# Nanobody variants against a Triparma glutaredoxin domain-containing protein

The target was a glutaredoxin domain-containing protein from Triparma.

Target sequence: MSSRTNRILLLVSENGGSTSAQQGNTRRCTDLLAAKKVCYTTVDGADVSQKSVRDRLFGISGVRGNYPQMFVMVEGSMEKVEFLGSWEKIEEMNELNDLPEEVLTKNPELVTLDMVFNECESTEK

Starting nanobody, numbered sequentially along the chain: QLQLVESGGGLVQAGGSMRLSCAASRNIEFYQMGWHRQAPGKQRELVAKILNGITIHADSVKGRFTISRDNTKNTVYLQMNSLKVEDTAVYYCAAYDYVKDEFYWGQGTQVTVSS

The two are predicted to dock like this:
């Protein structure tokens, strides 16, 4: 029943409204999504036509002006959007992928980035 | 103090479906809730968990099992489809309390899949 039905939603800011460090983090984030073959949708925080979606996402995360921000659209629905994290959290979760299986088994509360991505649409057909 | 009671287990033929329920004694909205299972002679393993609406399923059950919750009933579910003999185990509901860094566990419910 449930198999890769979620979708990643990435809040970015293109051409202004973000620092050079944030732009670098956004590139690392999209590179990571591409390398993991995960489908995603982008919302541009600097795009006036996307202001209402951006403001809703800021409300969900409680974070303004820190890009990128990654969200999960549960079952691909904009009505079921959950905040996953800003780049620092995403990097932390990605590093958890490297933990030995024994450590993950002994610490079942841990959530790795791969655990989340394995629930999301893949670019592979 | 948090009490978890599983129900819905039993005997089912391979290819069948079954739904487990876990009733909690209090509000579960802010716990990391999950299902784990333990087959004879094996270590307990994660089956699925749910945190703030984001669901995670073990690779061995992905596409076949779905965790969900109903906060109005303080209940977590595990929908199990396309059951296989290797799914035979005692299934435990779990809640992780990140303040105490402790898991609360139910008593378990037996699921037996026959060929």
């Amino acid at each position: 029943m449930s198999s890769r039905t979620n979708r990643i939603l990435l809040l970015v800011s293109e051409n202004g409204g973000s620092t050079s460090a944030q732009q670098g983090n956004t590139r690392r984030c999209t590179d990571l999504l591409a390398a993991k073959k995960v489908c995603y949708t982008t919302v541009d925080g600097a795009d006036v036509s996307q202001k209402s979606v951006r403001d809703r996402l800021f409300g969900i995360s409680g974070v303004r002006g820190n890009y990128p921000q990654m969200f999960v659209m549960v079952e691909g629905s904009m009505e079921k959007v959950e905040f996953l994290g800003s780049w620092e959290k995403i990097e932390e979760m990605n590093e958890l992928n490297d933990l030995p299986e024994e450590v993950l088994t002994k610490n079942p509360e841990l959530v790795t980035l791969d655990m989340v991505f394995n629930e999301c649409e893949s670019t592979e057909k | 103090q948090l009490q978890l009671v599983e129900s819905g287990g039993g005997l089912v033929q391979a290819g069948g479906s079954m739904r487990l329920s876990c009733a909690a004694s209090r509000n579960i909205e802010f716990y990391q809730m999950g299902w784990h299972r333990q087959a004879p002679g094996k270590q307990r393993e994660l089956v699925a968990k749910i945190l703030n609406g984001i669901t995670i399923h073990a690779d061995s059950v992905k596409g076949r099992f779905t965790i969900s919750r109903d906060n109005t009933k303080n209940t977590v579910y595990l929908q199990m489809n396309s059951l296989k003999v290797e799914d035979t185990a005692v299934y435990y509901c779990a809640a992780y309390d990140y303040v105490k860094d402790e898991f609360y566990w139910g008593q378990g419910t037996q699921v037996t899949v026959s060929s």

All structures and outcomes described here were computed rather than measured.

(1) Swapping K to N at position 49 and F to D at position 103 in the starting nanobody, the initial parent sequence, appeared unfavorable to predicted binding. In CDR2, K49 had hydrogen-bonded to the backbone of target P108 and L110, while F103 in CDR3 had rested against target P108 and E109. The mutant could not be placed reliably. Asparagine may have been too short, and aspartate may have repelled E109, but their effects were not separated.

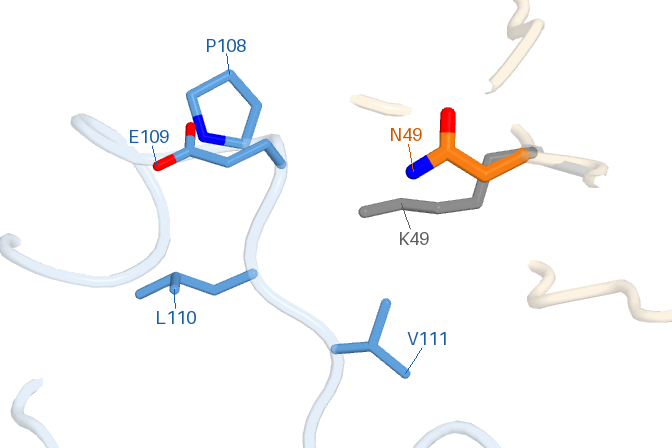
K to N at position 49, overlaid on the parent pose near target P108 and L110, with the old side chain gray, the new one orange and target residues blue. Only one of the repeated predictions is pictured each time, with dashes for its possible hydrogen bonds; the discussion ignores those that don't recur across predictions.

(2) A swap of Y to R at position 96 was evaluated, and the mutant was predicted to bind more weakly than the parent sequence. This CDR3 tyrosine had lain against target E109. Arginine gave no dependable pose despite its complementary charge, suggesting that the ring's shape mattered more.

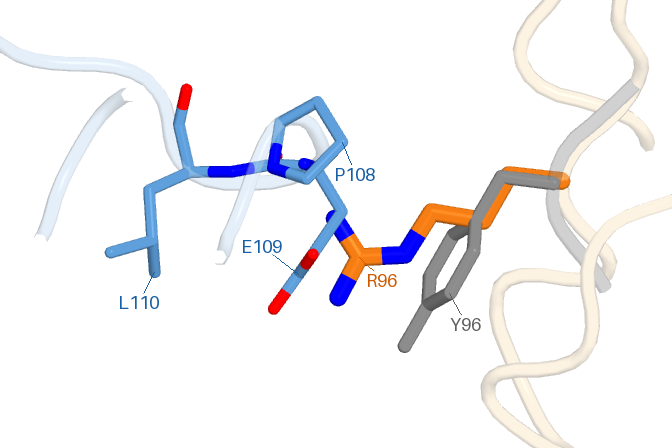
Y to R at position 96, overlaid on the parent pose near target P108, E109 and L110.

(3) Where I to V at position 56 and H to Y at position 57 were introduced, predicted affinity slipped. In CDR2, I56 had contacted target V111 and M115, and H57 had formed backbone and side-chain hydrogen bonds to E119 in a target helix. The mutant's placement was uncertain, and either reduced hydrophobic contact or disturbed hydrogen bonding could have been responsible.

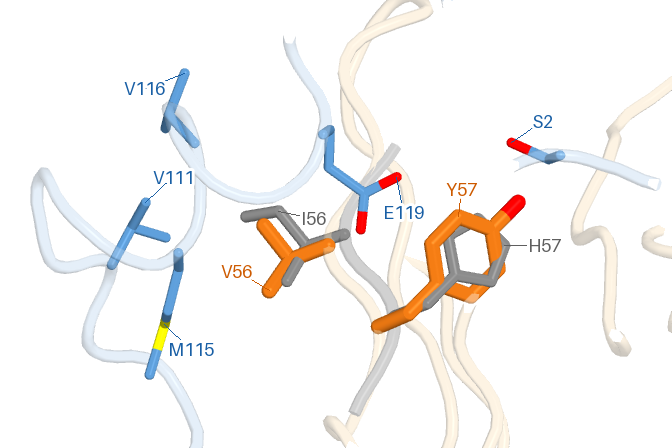
I to V at position 56 and H to Y at position 57, overlaid on the parent pose near target V111, M115 and E119.

(4) G to R at position 53 was highly favorable for predicted binding. The CDR2 glycine had only grazed target V74 and E82, whereas arginine lay against target K80. The long side chain probably supplied missing contact surface, and its charge may have suited the nearby acidic target residues E79 and E82. This mutant became the parent sequence.

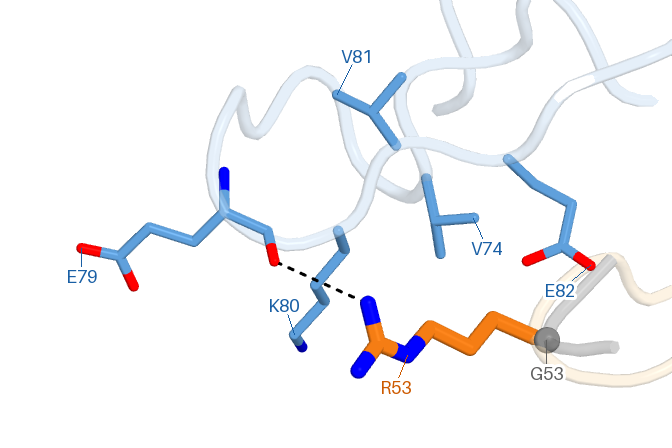
G to R at position 53, with target V74, E79, K80 and E82.

(5) L to H at position 51 with F to E at position 103 seemed strongly unfavorable to modelled binding. Binder L51 had contacted target V111, and F103 had covered target P108 and E109. No reliable complex emerged. Both swaps made hydrophobic contacts more polar, and glutamate may have repelled E109, but neither could be blamed alone.

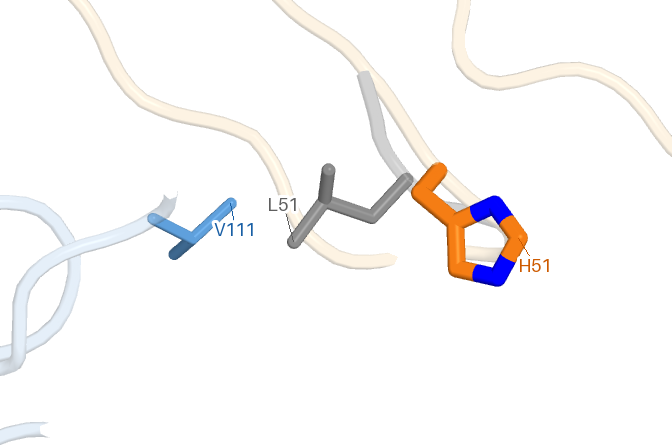
L to H at position 51, overlaid on the parent pose near target V111.

(6) I to Y at position 54 and H to Y at position 57 were evaluated together, and the mutant was expected to bind far more weakly than the parent sequence. Binder I54 had sat against the target strand residues V72 and E82, and H57 had bonded to target E119. The larger tyrosines may have fitted poorly, although the mutant gave no trustworthy pose to show this.

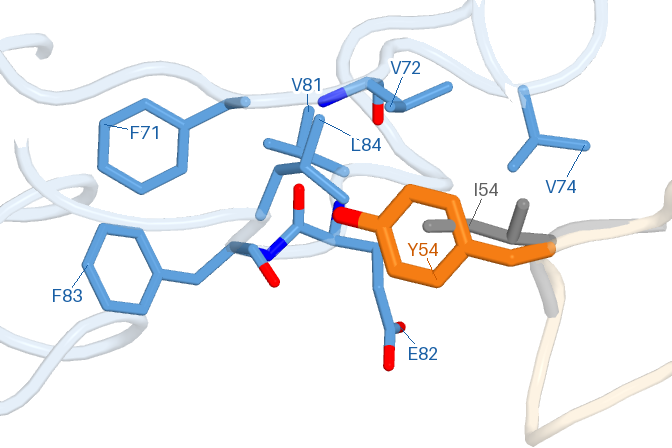
I to Y at position 54, overlaid on the parent pose near target V72, E82 and L84.

(7) Where Q to L at position 32 was introduced, predicted affinity was essentially preserved. This CDR1 residue lost its hydrogen bond to the backbone of target E109, but stayed against that residue and also reached target V111. Binder W105 gained contact with target P108. The added packing may have offset the lost bond, and the parent sequence was kept.

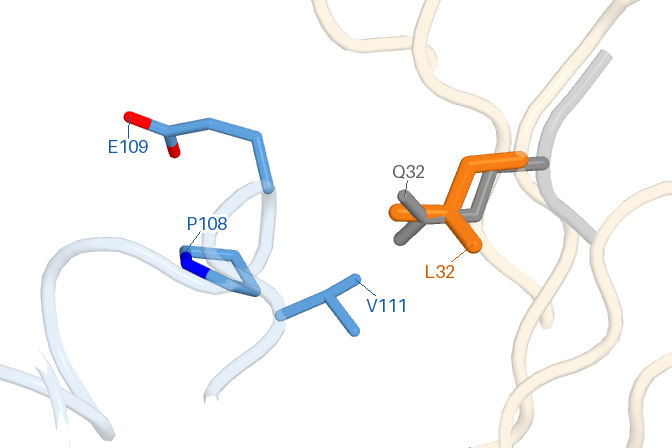
Q to L at position 32, with target P108, E109 and V111.

(8) L to K at position 51 was roughly neutral for predicted binding. Lysine gave up leucine's contact with target V111 and found no consistent partner. Binder I56 met V111 instead, which perhaps compensated. The swap was not carried forward.

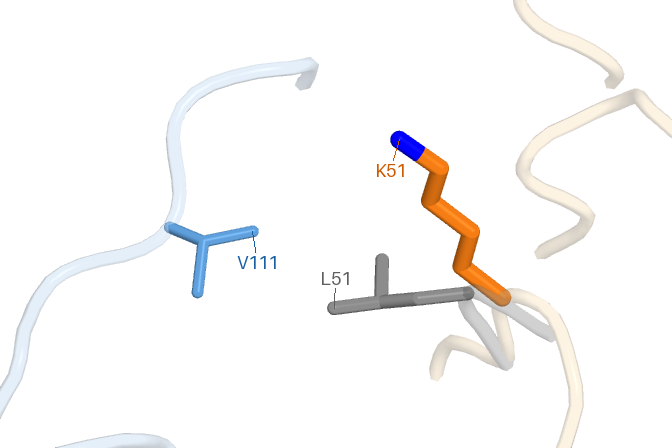
L to K at position 51, with target V111.

(9) I to M at position 56, when placed in the parent sequence, appeared highly unfavorable to predicted binding. Isoleucine had rested on M115 in the target helix, and with methionine the binding mode became uncertain. Since valine had also featured in a weaker mutant, the site may require both the size and the branching of isoleucine.

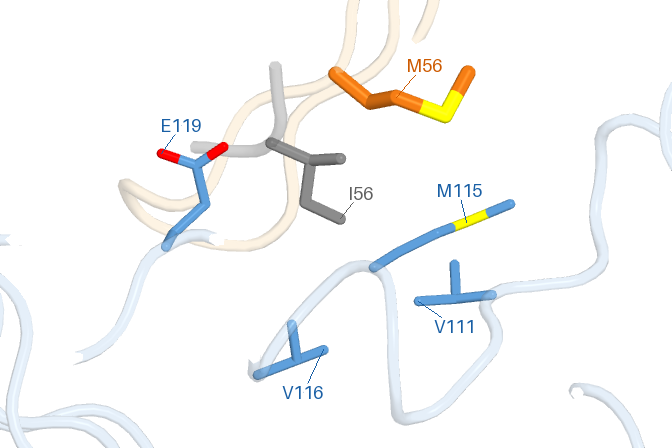
I to M at position 56, with target V111, M115, V116 and E119.

(10) F to Y at position 103 was evaluated, and computed binding was weaker than for the parent sequence. Both rings lay against target P108 and E109, so the contacts did not explain the loss.

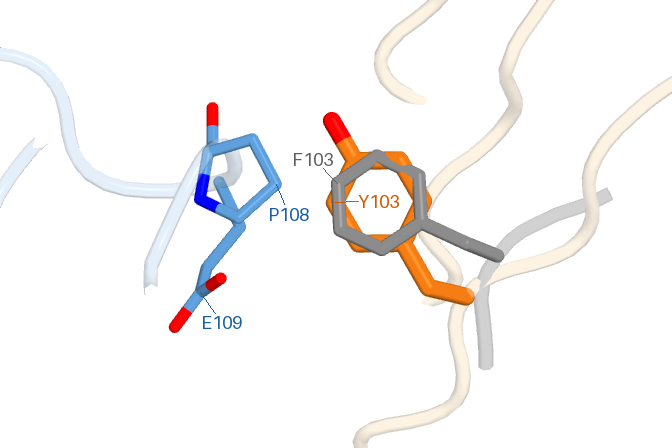
F to Y at position 103, with target P108 and E109.

(11) Where K to L at position 49 and Y to N at position 96 were combined, predicted affinity fell sharply. Leucine could not reproduce lysine's hydrogen bonds to the backbone of target P108 and L110, and asparagine lacked the ring that had met target E109. The mutant had no well-defined pose, and either loss may have contributed.

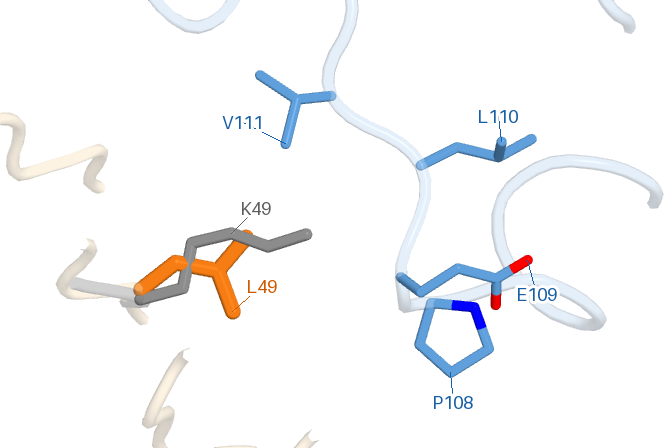
K to L at position 49, overlaid on the parent pose near target P108 and L110.

(12) T to A at position 55 was favorable for predicted binding. Both residues made only marginal contact with target E119, while H36 in the binder framework gained contact with target P108. The local contacts did not account for the gain, which may have reflected a shift in how the nanobody sat. This mutant became the parent sequence.

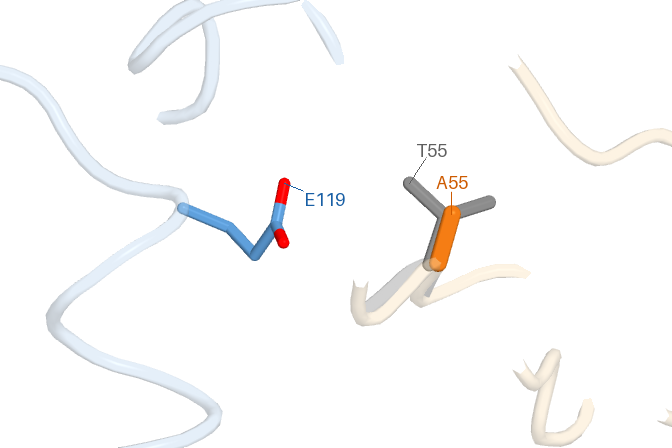
T to A at position 55, with target E119.

(13) Q to L at position 32 with N to G at position 52 seemed favorable to modelled binding. Binder L32 stayed against target E109 without glutamine's hydrogen bond. Binder N52 had both bonded to and leaned on target E82, which glycine scarcely reached, and framework K62 gained contact with target S3. The neutral result of mutant 7 pointed to position 52 or the combination, although the parent sequence had since changed. Both swaps were carried forward.

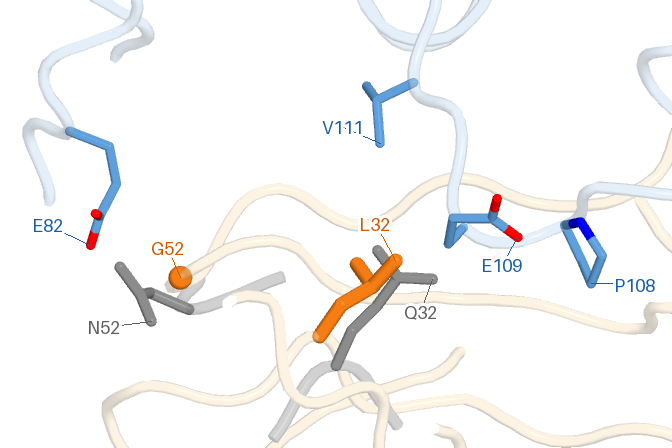
Q to L at position 32 and N to G at position 52, with target E82, E109 and V111.

(14) G to P at position 52 and D to E at position 101 were evaluated, and the mutant was predicted to bind more strongly than the parent sequence. Proline settled against target E82, and binder I54 gained a backbone hydrogen bond to that residue, while binder R53 lost a salt bridge to it. Neither acid at position 101 had a persistent target contact. Proline may have stiffened CDR2 in a suitable shape, but the swaps were not tested separately. This mutant became the parent sequence.

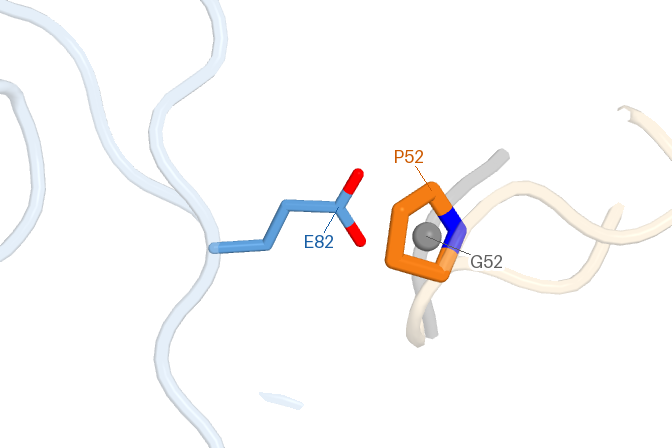
G to P at position 52, with target E82.

(15) Where R to K at position 53 was introduced, predicted affinity held about steady. Lysine kept the contacts with target K80 and E82 and the backbone hydrogen bond to E82, suggesting that either long, basic side chain could serve. Arginine was retained.

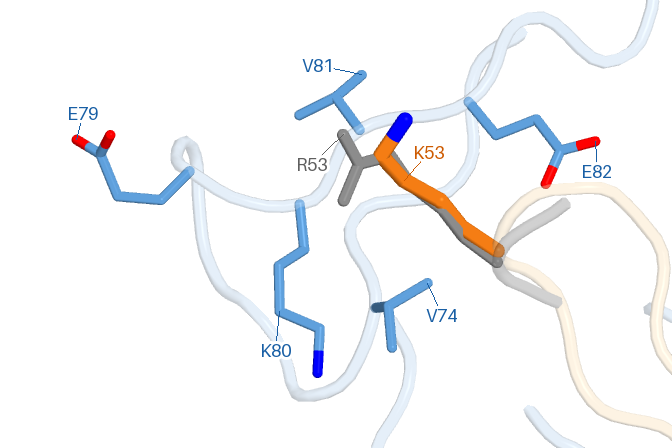
R to K at position 53, with target K80 and E82.

(16) F to K at position 103 was unfavorable for predicted binding. Lysine still touched target P108 and replaced the ring's packing against target E109 with a salt bridge, while binder L32 gained contact with target V111. The charge pair apparently did not make up for the flat, nonpolar ring, and the swap was dropped.

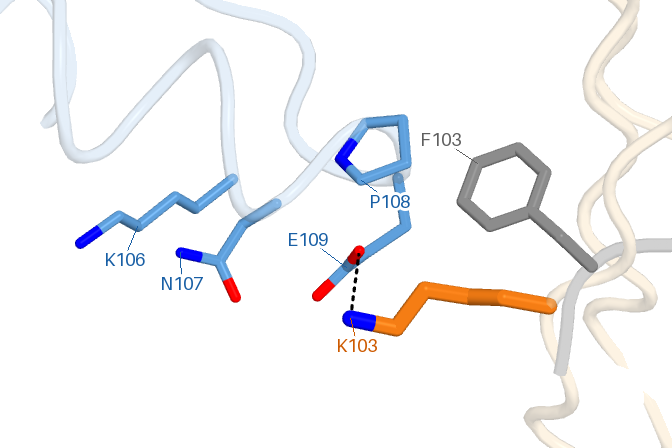
F to K at position 103, with target P108 and E109.

The best design overall was mutant 14, which had a confidently modelled interface and was predicted to bind far more strongly than the starting nanobody. It differed from the start by Q to L at position 32, N to P at position 52, G to R at position 53, T to A at position 55 and D to E at position 101.

Final sequence: QLQLVESGGGLVQAGGSMRLSCAASRNIEFYLMGWHRQAPGKQRELVAKILPRIAIHADSVKGRFTISRDNTKNTVYLQMNSLKVEDTAVYYCAAYDYVKEEFYWGQGTQVTVSS

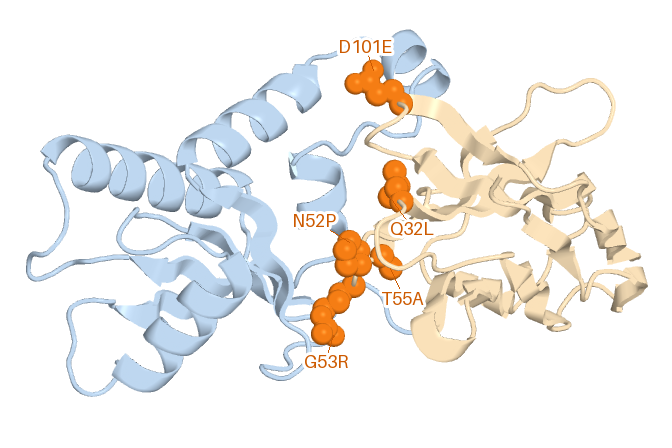
The whole final complex, with the target pale blue, the binder pale orange and the side chains that differ from the start as orange spheres.

Taken together, the predictions favored a binder that engaged three parts of the target. At the target loop from P108 to V111, they favored aromatic rings at binder Y96 and F103, with K49 donating hydrogen bonds to the target backbone. At target V72, K80 and E82, they favored a long, basic residue at binder position 53, flanked in the best design by P52 and the branched, hydrophobic I54. At the target helix, they favored binder I56 against M115 and binder H57 hydrogen-bonded to E119, with a small alanine at position 55. Support for binder K49, P52, I54 and H57 came only from contacts and paired swaps, while position 32 tolerated glutamine or leucine, and position 51 leucine or lysine.

The predictions argued against trading either CDR3 ring for a charged residue, even one complementary to target E109. They also disfavored the seemingly conservative tyrosine at position 103 and methionine at position 56, as well as every pair of swaps that removed binder K49 or H57.